# Tuning a helical minibinder against an Hpt domain

A phenylalanine on one of the target's helices marked the site, its aromatic ring surrounded by a mix of nonpolar, polar and charged side chains. The target was an Hpt domain-containing protein from Flammeovirgaceae, and the binder was a 79-residue minibinder.

Target sequence: MAISTYPMDFSFTDTLFEGDKEGYIDFLSISIDEFESDFPKLKVALEDKDSDLFSAVKHKFSTRLHTFNLDTLERFMADVGANYKEDVNSVDPTMAWAELERHLRNILDTLNEKLSEIKNN

Starting binder: SIEEYKEAVEELLEQLKNAPDLKEAIRIFRAYLQLMDYIYEAIENNDDDDDEEEIEEFREFLLYMVLEFFDIAYEYYKQ

Structure prediction before any mutation:
Amino acid sequence: MAISTYPMDFSFTDTLFEGDKEGYIDFLSISIDEFESDFPKLKVALEDKDSDLFSAVKHKFSTRLHTFNLDTLERFMADVGANYKEDVNSVDPTMAWAELERHLRNILDTLNEKLSEIKNN
Amino acid sequence: SIEEYKEAVEELLEQLKNAPDLKEAIRIFRAYLQLMDYIYEAIENNDDDDDEEEIEEFREFLLYMVLEFFDIAYEYYKQ
């Protein structure tokens, strides 16, 4: 039984990869890589006051967040993005990134935990 | 060849975009996973390929295409 309290939902991916353990491992592995390599571009966007980069990264991850029912993170990113588009100085980049990084760490931990579960079956 | 493999991948992607429902979209997605495994095995067994950089780029292409296929299949699930 998974003991993670972070609210990632694997119901669609469990359905999609039913009977295909290797495909699921591949999917989880590249999802982890994508979050590790691309999600922190939000930090760069915040530090550089680059609203276009923030919006592009947010858009790229939209389907991923929907896939795992990460509604709280999605709403936070939408709020930051909207404020940032209106006035880049309306967003405290340190505070915004601290919240985004907390979500990223939980997502990576949860994905790695799921990956280990799949590999051990 | 890489070009023939790319054509096969593109054909499956087009089929996925035109799938009539979620059941068919899942079938096509799983077909891509099988194709990817086949291609990986075929590339691994080809000892005469001297262009290792092109092969590595193609392996990455195939892996990241899993995400492209997934995203399209997911749109059917959300409906």
């Amino acid at each position: 039984m998974a003991i993670s309290t972070y609210p990632m939902d694997f119901s669609f991916t469990d359905t999609l990869f039913e009977g295909d353990k290797e495909g699921y491992i591949d999917f989880l592995s590249i999802s982890i890589d994508e979050f590790e390599s691309d999600f922190p571009k939000l930090k760069v966007a915040l530090e550089d006051k680059d609203s276009d980069l923030f919006s592009a990264v947010k858009h790229k991850f939209s389907t991923r967040l929907h896939t795992f029912n990460l509604d709280t993170l999605e709403r936070f990113m939408a709020d930051v993005g909207a404020n940032y588009k209106e006035d880049v100085n309306s967003v405290d980049p340190t505070m915004a990134w601290a919240e985004l990084e907390r979500h990223l760490r939980n997502i990576l931990d949860t994905l790695n935990e799921k990956l280990s579960e799949i590999k051990n079956n | 060849s890489i070009e023939e493999y790319k054509e096969a991948v593109e054909e499956l992607l087009e089929q996925l975009k035109n799938a009539p429902d979620l059941k068919e979209a899942i079938r096509i997605f799983r077909a891509y996973l099988q194709l990817m495994d086949y291609i990986y095995e075929a590339i691994e067994n080809n000892d005469d390929d001297d262009d290792e950089e092109e092969i590595e780029e193609f392996r990455e292409f195939l892996l990241y295409m899993v995400l492209e296929f997934f995203d399209i299949a997911y749109e059917y699930y959300k409906q």

All structures and outcomes here were computed, so each verdict describes a predicted interface that no experiment has checked. Every design was built from, and compared with, the best one so far, called the parent sequence. Substitutions always refer to the binder.

## Design 1: F29V and Y74T

F29V in helix 2 and Y74T in helix 3 replaced aromatic rings with small, branched side chains. Neither old residue had assignable contacts, because the starting binder could not be placed reliably on the target. The design underperformed in silico and was dropped. Its placement was also uncertain, leaving no structural explanation.

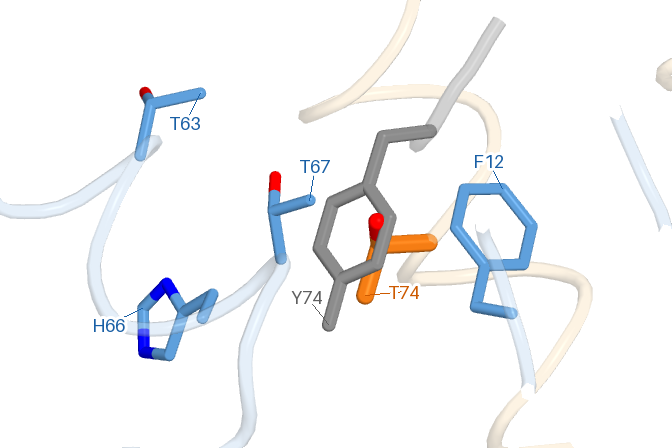
Y74T is shown near target F12, T63, H66 and T67, with the old side chain gray, the new one orange and target residues blue. These views use one predicted model apiece and draw its polar contacts as dashes; some don't hold up in repeat predictions, and the text doesn't count them.

## Design 2: L33M

L33M exchanged a helix 2 leucine, whose partners were unknown, for the more flexible methionine. The modelled interface deteriorated, and leucine stayed. No dependable pose emerged to show why.

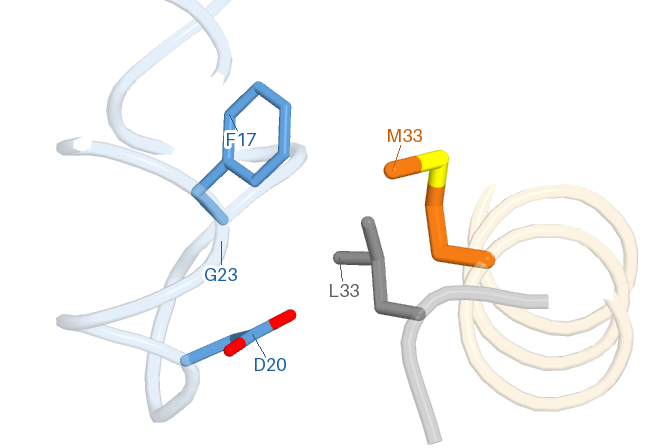
L33M is shown beside target F17, D20 and G23.

## Design 3: R30L

R30L removed a positive charge from helix 2, again without known contacts. This design underperformed the parent sequence in silico and was discarded, its docking still unresolved.

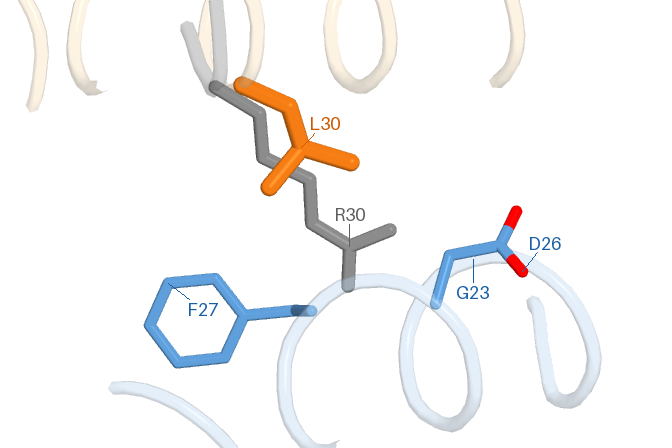
R30L appears near target G23, D26 and F27, with the old binder laid onto the new pose.

## Design 4: F70L and Y74Q

F70L and Y74Q took two rings with undetermined partners off helix 3. The modelled interface was about as good as before, and neither substitution was kept. The binder still lacked a trustworthy placement.

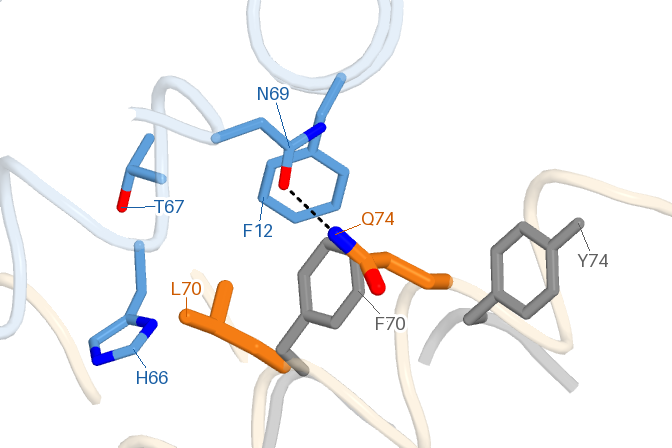
F70L and Y74Q appear near target F12, H66, T67 and N69, with the old binder superposed on the new pose.

## Design 5: K78E

K78E reversed a charge near the end of helix 3, where the lysine had no established contact. Performance in silico hardly moved, so the parent sequence stood. The pose remained uncertain.

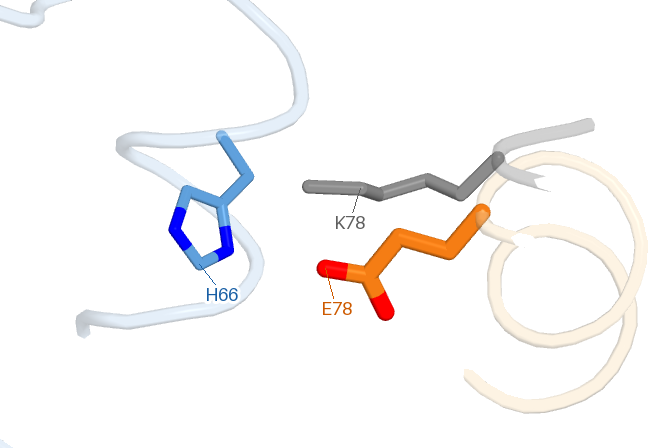
K78E is shown with target H66.

## Design 6: E41R and V66I

E41R reversed a charge in helix 2, while V66I enlarged a nonpolar side chain in helix 3. Neither original residue had known partners. The design outperformed the start in silico and became the parent sequence.

The binder now docked with confidence. I66 lay against target F27, whereas R41 had no consistent partner. Isoleucine's extra carbon may have helped it reach the ring, but the paired substitutions could not be credited separately.

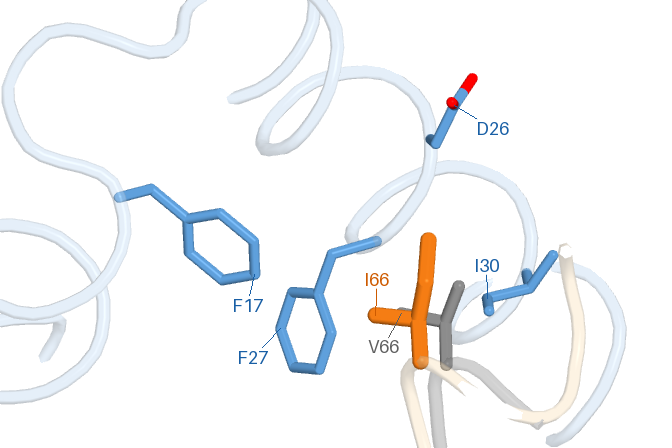
V66I is shown among target F17, D26, F27 and I30.

## Design 7: F70L

F70L came alone this time, replacing a helix 3 ring that touched target F12, T13, L16, F27 and T67. The modelled interface improved, and the substitution was carried forward.

L70 retained all those partners except T13. A smaller hydrophobe probably fitted more comfortably between the target's rings. Design 4 had shown no such gain, but it also carried Y74Q and came from a different parent sequence.

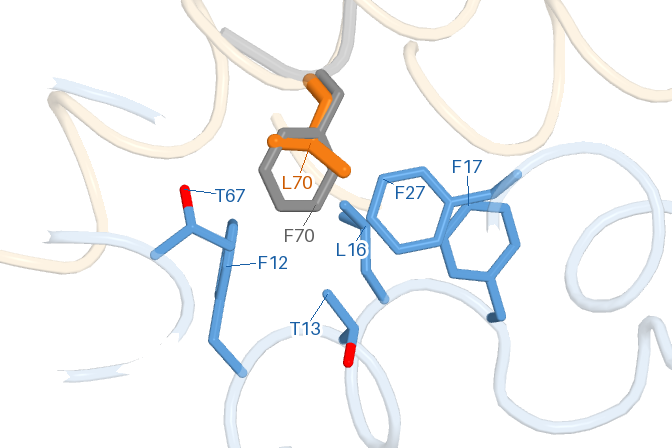
F70L is shown with target F12, T13, L16, F17, F27 and T67.

## Design 8: F29N and L67F

F29N put an amide where a helix 2 ring had rested on target L16 and F17. L67F enlarged a helix 3 residue that touched target F27, I30 and R64. The modelled interface deteriorated sharply, and both were rejected.

The binder no longer had a reliable pose. Lost hydrophobic cover at position 29, crowding at 67, or both could have been responsible.

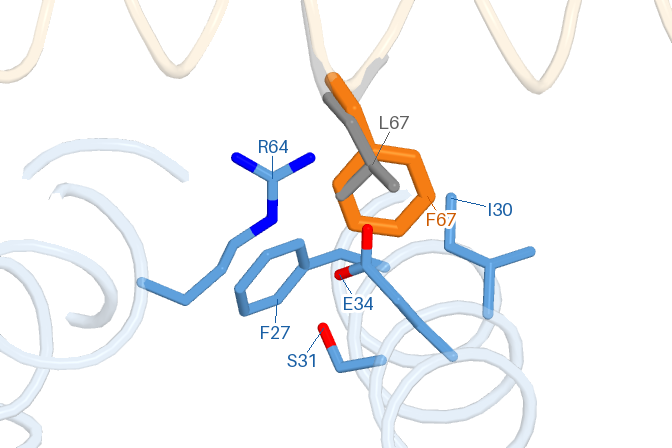
L67F appears near target F27, I30, S31, E34 and R64, with the variant laid onto the earlier pose.

## Design 9: I26D and Y77S

I26D placed a charge where helix 2 had grazed target T15 and L16, and Y77S removed a helix 3 ring from target F12. This design underperformed by a wide margin in silico and was set aside.

Its docking became uncertain. Aspartate is costly to desolvate beside nonpolar groups, and serine covers far less surface than tyrosine, so either might have hurt.

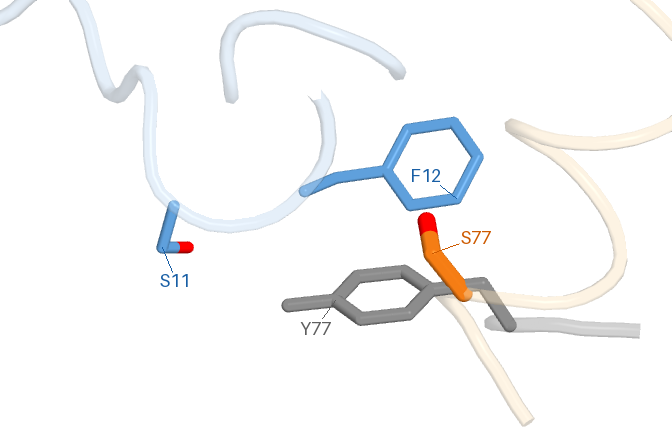
Y77S appears beside target S11 and F12, with the variant superposed on the earlier pose.

## Design 10: L67N

L67N put a polar side chain in place of the helix 3 leucine that met target F27, I30 and R64. It outperformed the parent sequence in silico and was adopted.

N67 sat against target T63 and hydrogen-bonded to target R64, and the pose shifted. Binder R30 gained packing with target F17 and a hydrogen bond to the E18 backbone, giving up its bond to the T15 backbone and its salt bridge with E18. Binder I66 reached target I30, while binder L63 left target D26. An amide plausibly suited this polar edge better than leucine, although the wider rearrangement may also have contributed.

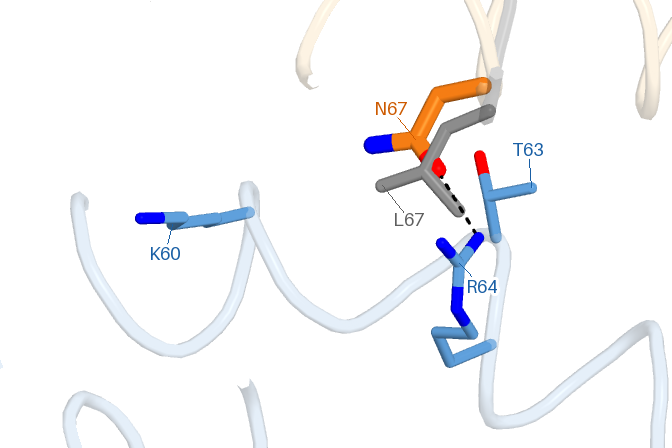
L67N appears with target K60, T63 and R64, with the old binder laid onto the new pose.

## Design 11: L22D and R30N

L22D and R30N both altered helix 2. L22 had only brushed target T15, while R30 had hydrogen-bonded to the backbone of target L16 and E18 and lain against F17 and D20. A large deterioration of the modelled interface followed, and the parent sequence was retained.

No credible pose survived. Asparagine was perhaps too short to reach the backbone as arginine had, though the new charge at 22 could not be excluded as a cause.

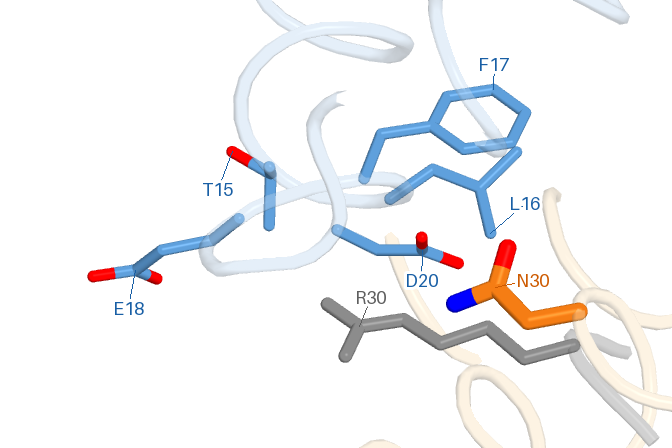
R30N is shown with target T15, L16, F17, E18 and D20.

## Design 12: L33H

L33H introduced a polar ring where the helix 2 leucine had touched target F17. The design underperformed in silico and was not kept.

H33 contacted target F17 and G23. Elsewhere, binder A73 met target F12, binder Y74 met target H66, binder I66 moved from target I30 to F27, and binder R30 lost its packing with target F17. These exchanges did not clearly explain the result.

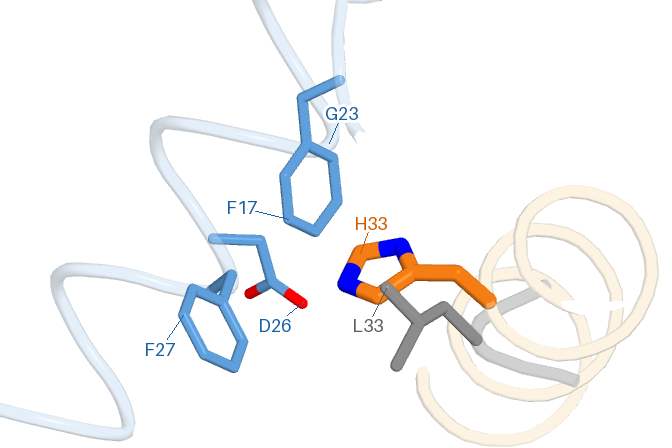
L33H is shown near target F17, G23, D26 and F27.

## Design 13: Y40L

Y40L replaced a helix 2 tyrosine that had no persistent contact with the target. The modelled interface improved, making this the parent sequence. Leucine had no lasting partner either, so any benefit was presumably indirect.

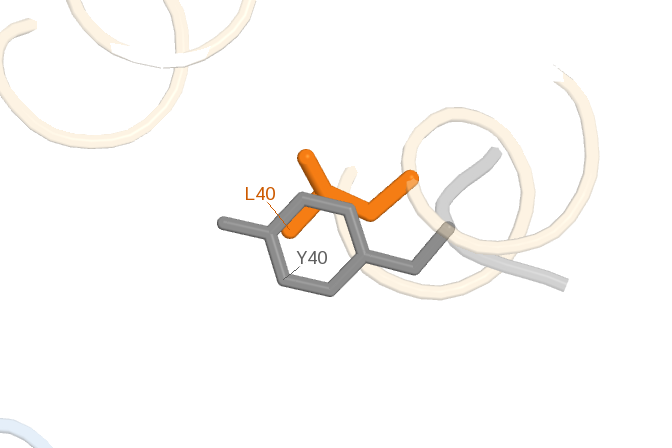
Y40L is shown with no target residue close enough to draw.

## Design 14: D37V and E52P

D37V in helix 2 and E52P in helix 3 removed two acids, neither in regular contact with the target. The design roughly matched the parent sequence in silico and did not replace it.

V37 touched target D26, while P52 found no steady partner. Binder L33 gained target G23 and binder L70 gained target R64, but binder I66 lost target I30. The effects may have been small or may have cancelled.

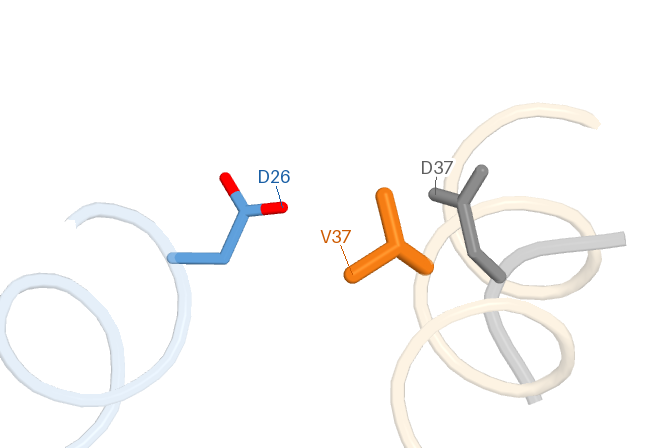
D37V is shown beside target D26.

## Design 15: Q15E and E75D

Q15E added a charge to helix 1, and E75D shortened an acid in helix 3. Neither old residue had consistently engaged the target. The modelled interface was essentially unchanged, and both substitutions were left behind. The new residues were equally uninvolved, which probably explained the tie.

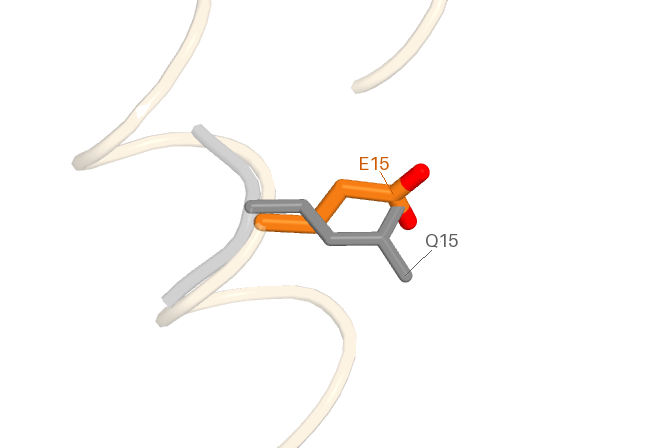
Q15E is shown without any target residue in drawing range.

## Design 16: L33H and D37V

L33H and D37V were combined one turn apart on helix 2, where L33 had touched target F17 and D37 had lacked a stable partner. Together they outperformed the parent sequence in silico, and both were kept.

H33 now nestled against target F17, G23, D26 and F27, and V37 met target D26. Binder R41 formed a salt bridge with that same aspartate, while binder I66 lost target I30. Removing the acid at 37 may have eased repulsion from target D26 and let histidine settle in. Neither substitution had brought a gain earlier, which suggested cooperation, although design 12 lacked Y40L and design 14 included E52P.

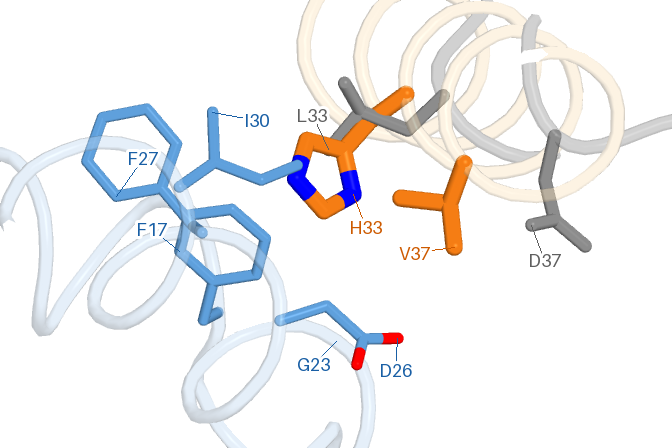
L33H and D37V are shown with target F17, G23, D26, F27 and I30.

## Design 17: I26D and Y77L

I26D replaced the helix 2 isoleucine resting on target T15 and L16, and Y77L replaced the helix 3 tyrosine against target F12 and T15. The modelled interface deteriorated greatly, and neither was retained.

As in design 9, the binder could no longer be placed reliably. The shared I26D was a natural suspect, but both designs also removed Y77.

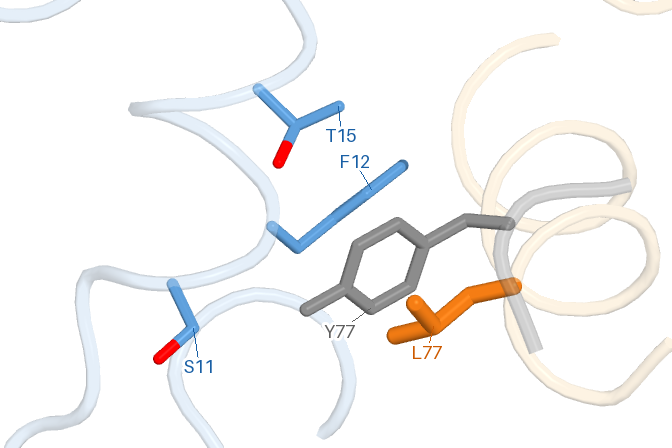
Y77L appears near target S11, F12 and T15, with the variant laid onto the earlier pose.

## What the target wants from a binder

Design 16 was the best overall, far outperforming the start in silico with a confidently predicted interface. It carried L33H, D37V, Y40L, E41R, V66I, L67N and F70L.

Final binder: SIEEYKEAVEELLEQLKNAPDLKEAIRIFRAYHQLMVYILRAIENNDDDDDEEEIEEFREFLLYMINEFLDIAYEYYKQ

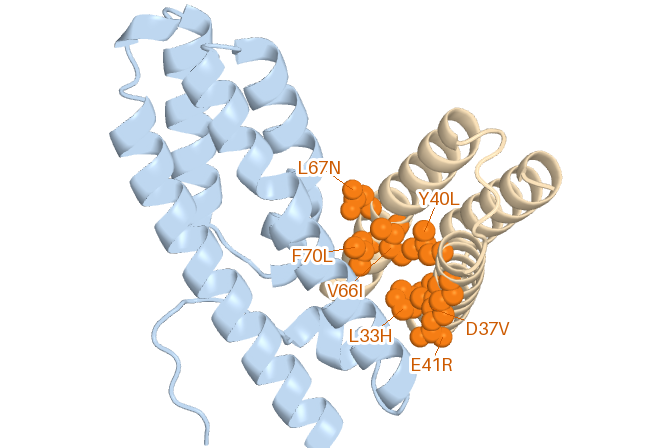
The whole final complex is shown with the target pale blue, the binder pale orange and side chains that differ from the start as orange spheres.

The predictions favored a hydrophobic face built from binder helices 2 and 3. I26 and F29 covered the target's T15, L16 and F17, while L70, A73, Y74 and Y77 gathered around target F12. Once the binder docked, leucine was preferred to phenylalanine at 70.

Around that face, they favored well-placed polar groups. A long arginine at binder position 30 reached the backbone of target L16 and E18, and binder N67 and D71 hydrogen-bonded to target R64 and T63, respectively. Near target D26, the preferred binder arrangement was histidine at 33 together with an uncharged valine at 37 and a positive arginine at 41. Leucine was also favored at 40, for no evident reason.

The predictions argued against histidine at 33 on its own, and against the pairings F29N with L67F, L22D with R30N, and I26D with loss of Y77. Individual blame within those pairs remained unsettled, but each put a short polar or charged side chain where helix 2 met target residues T15 to F17.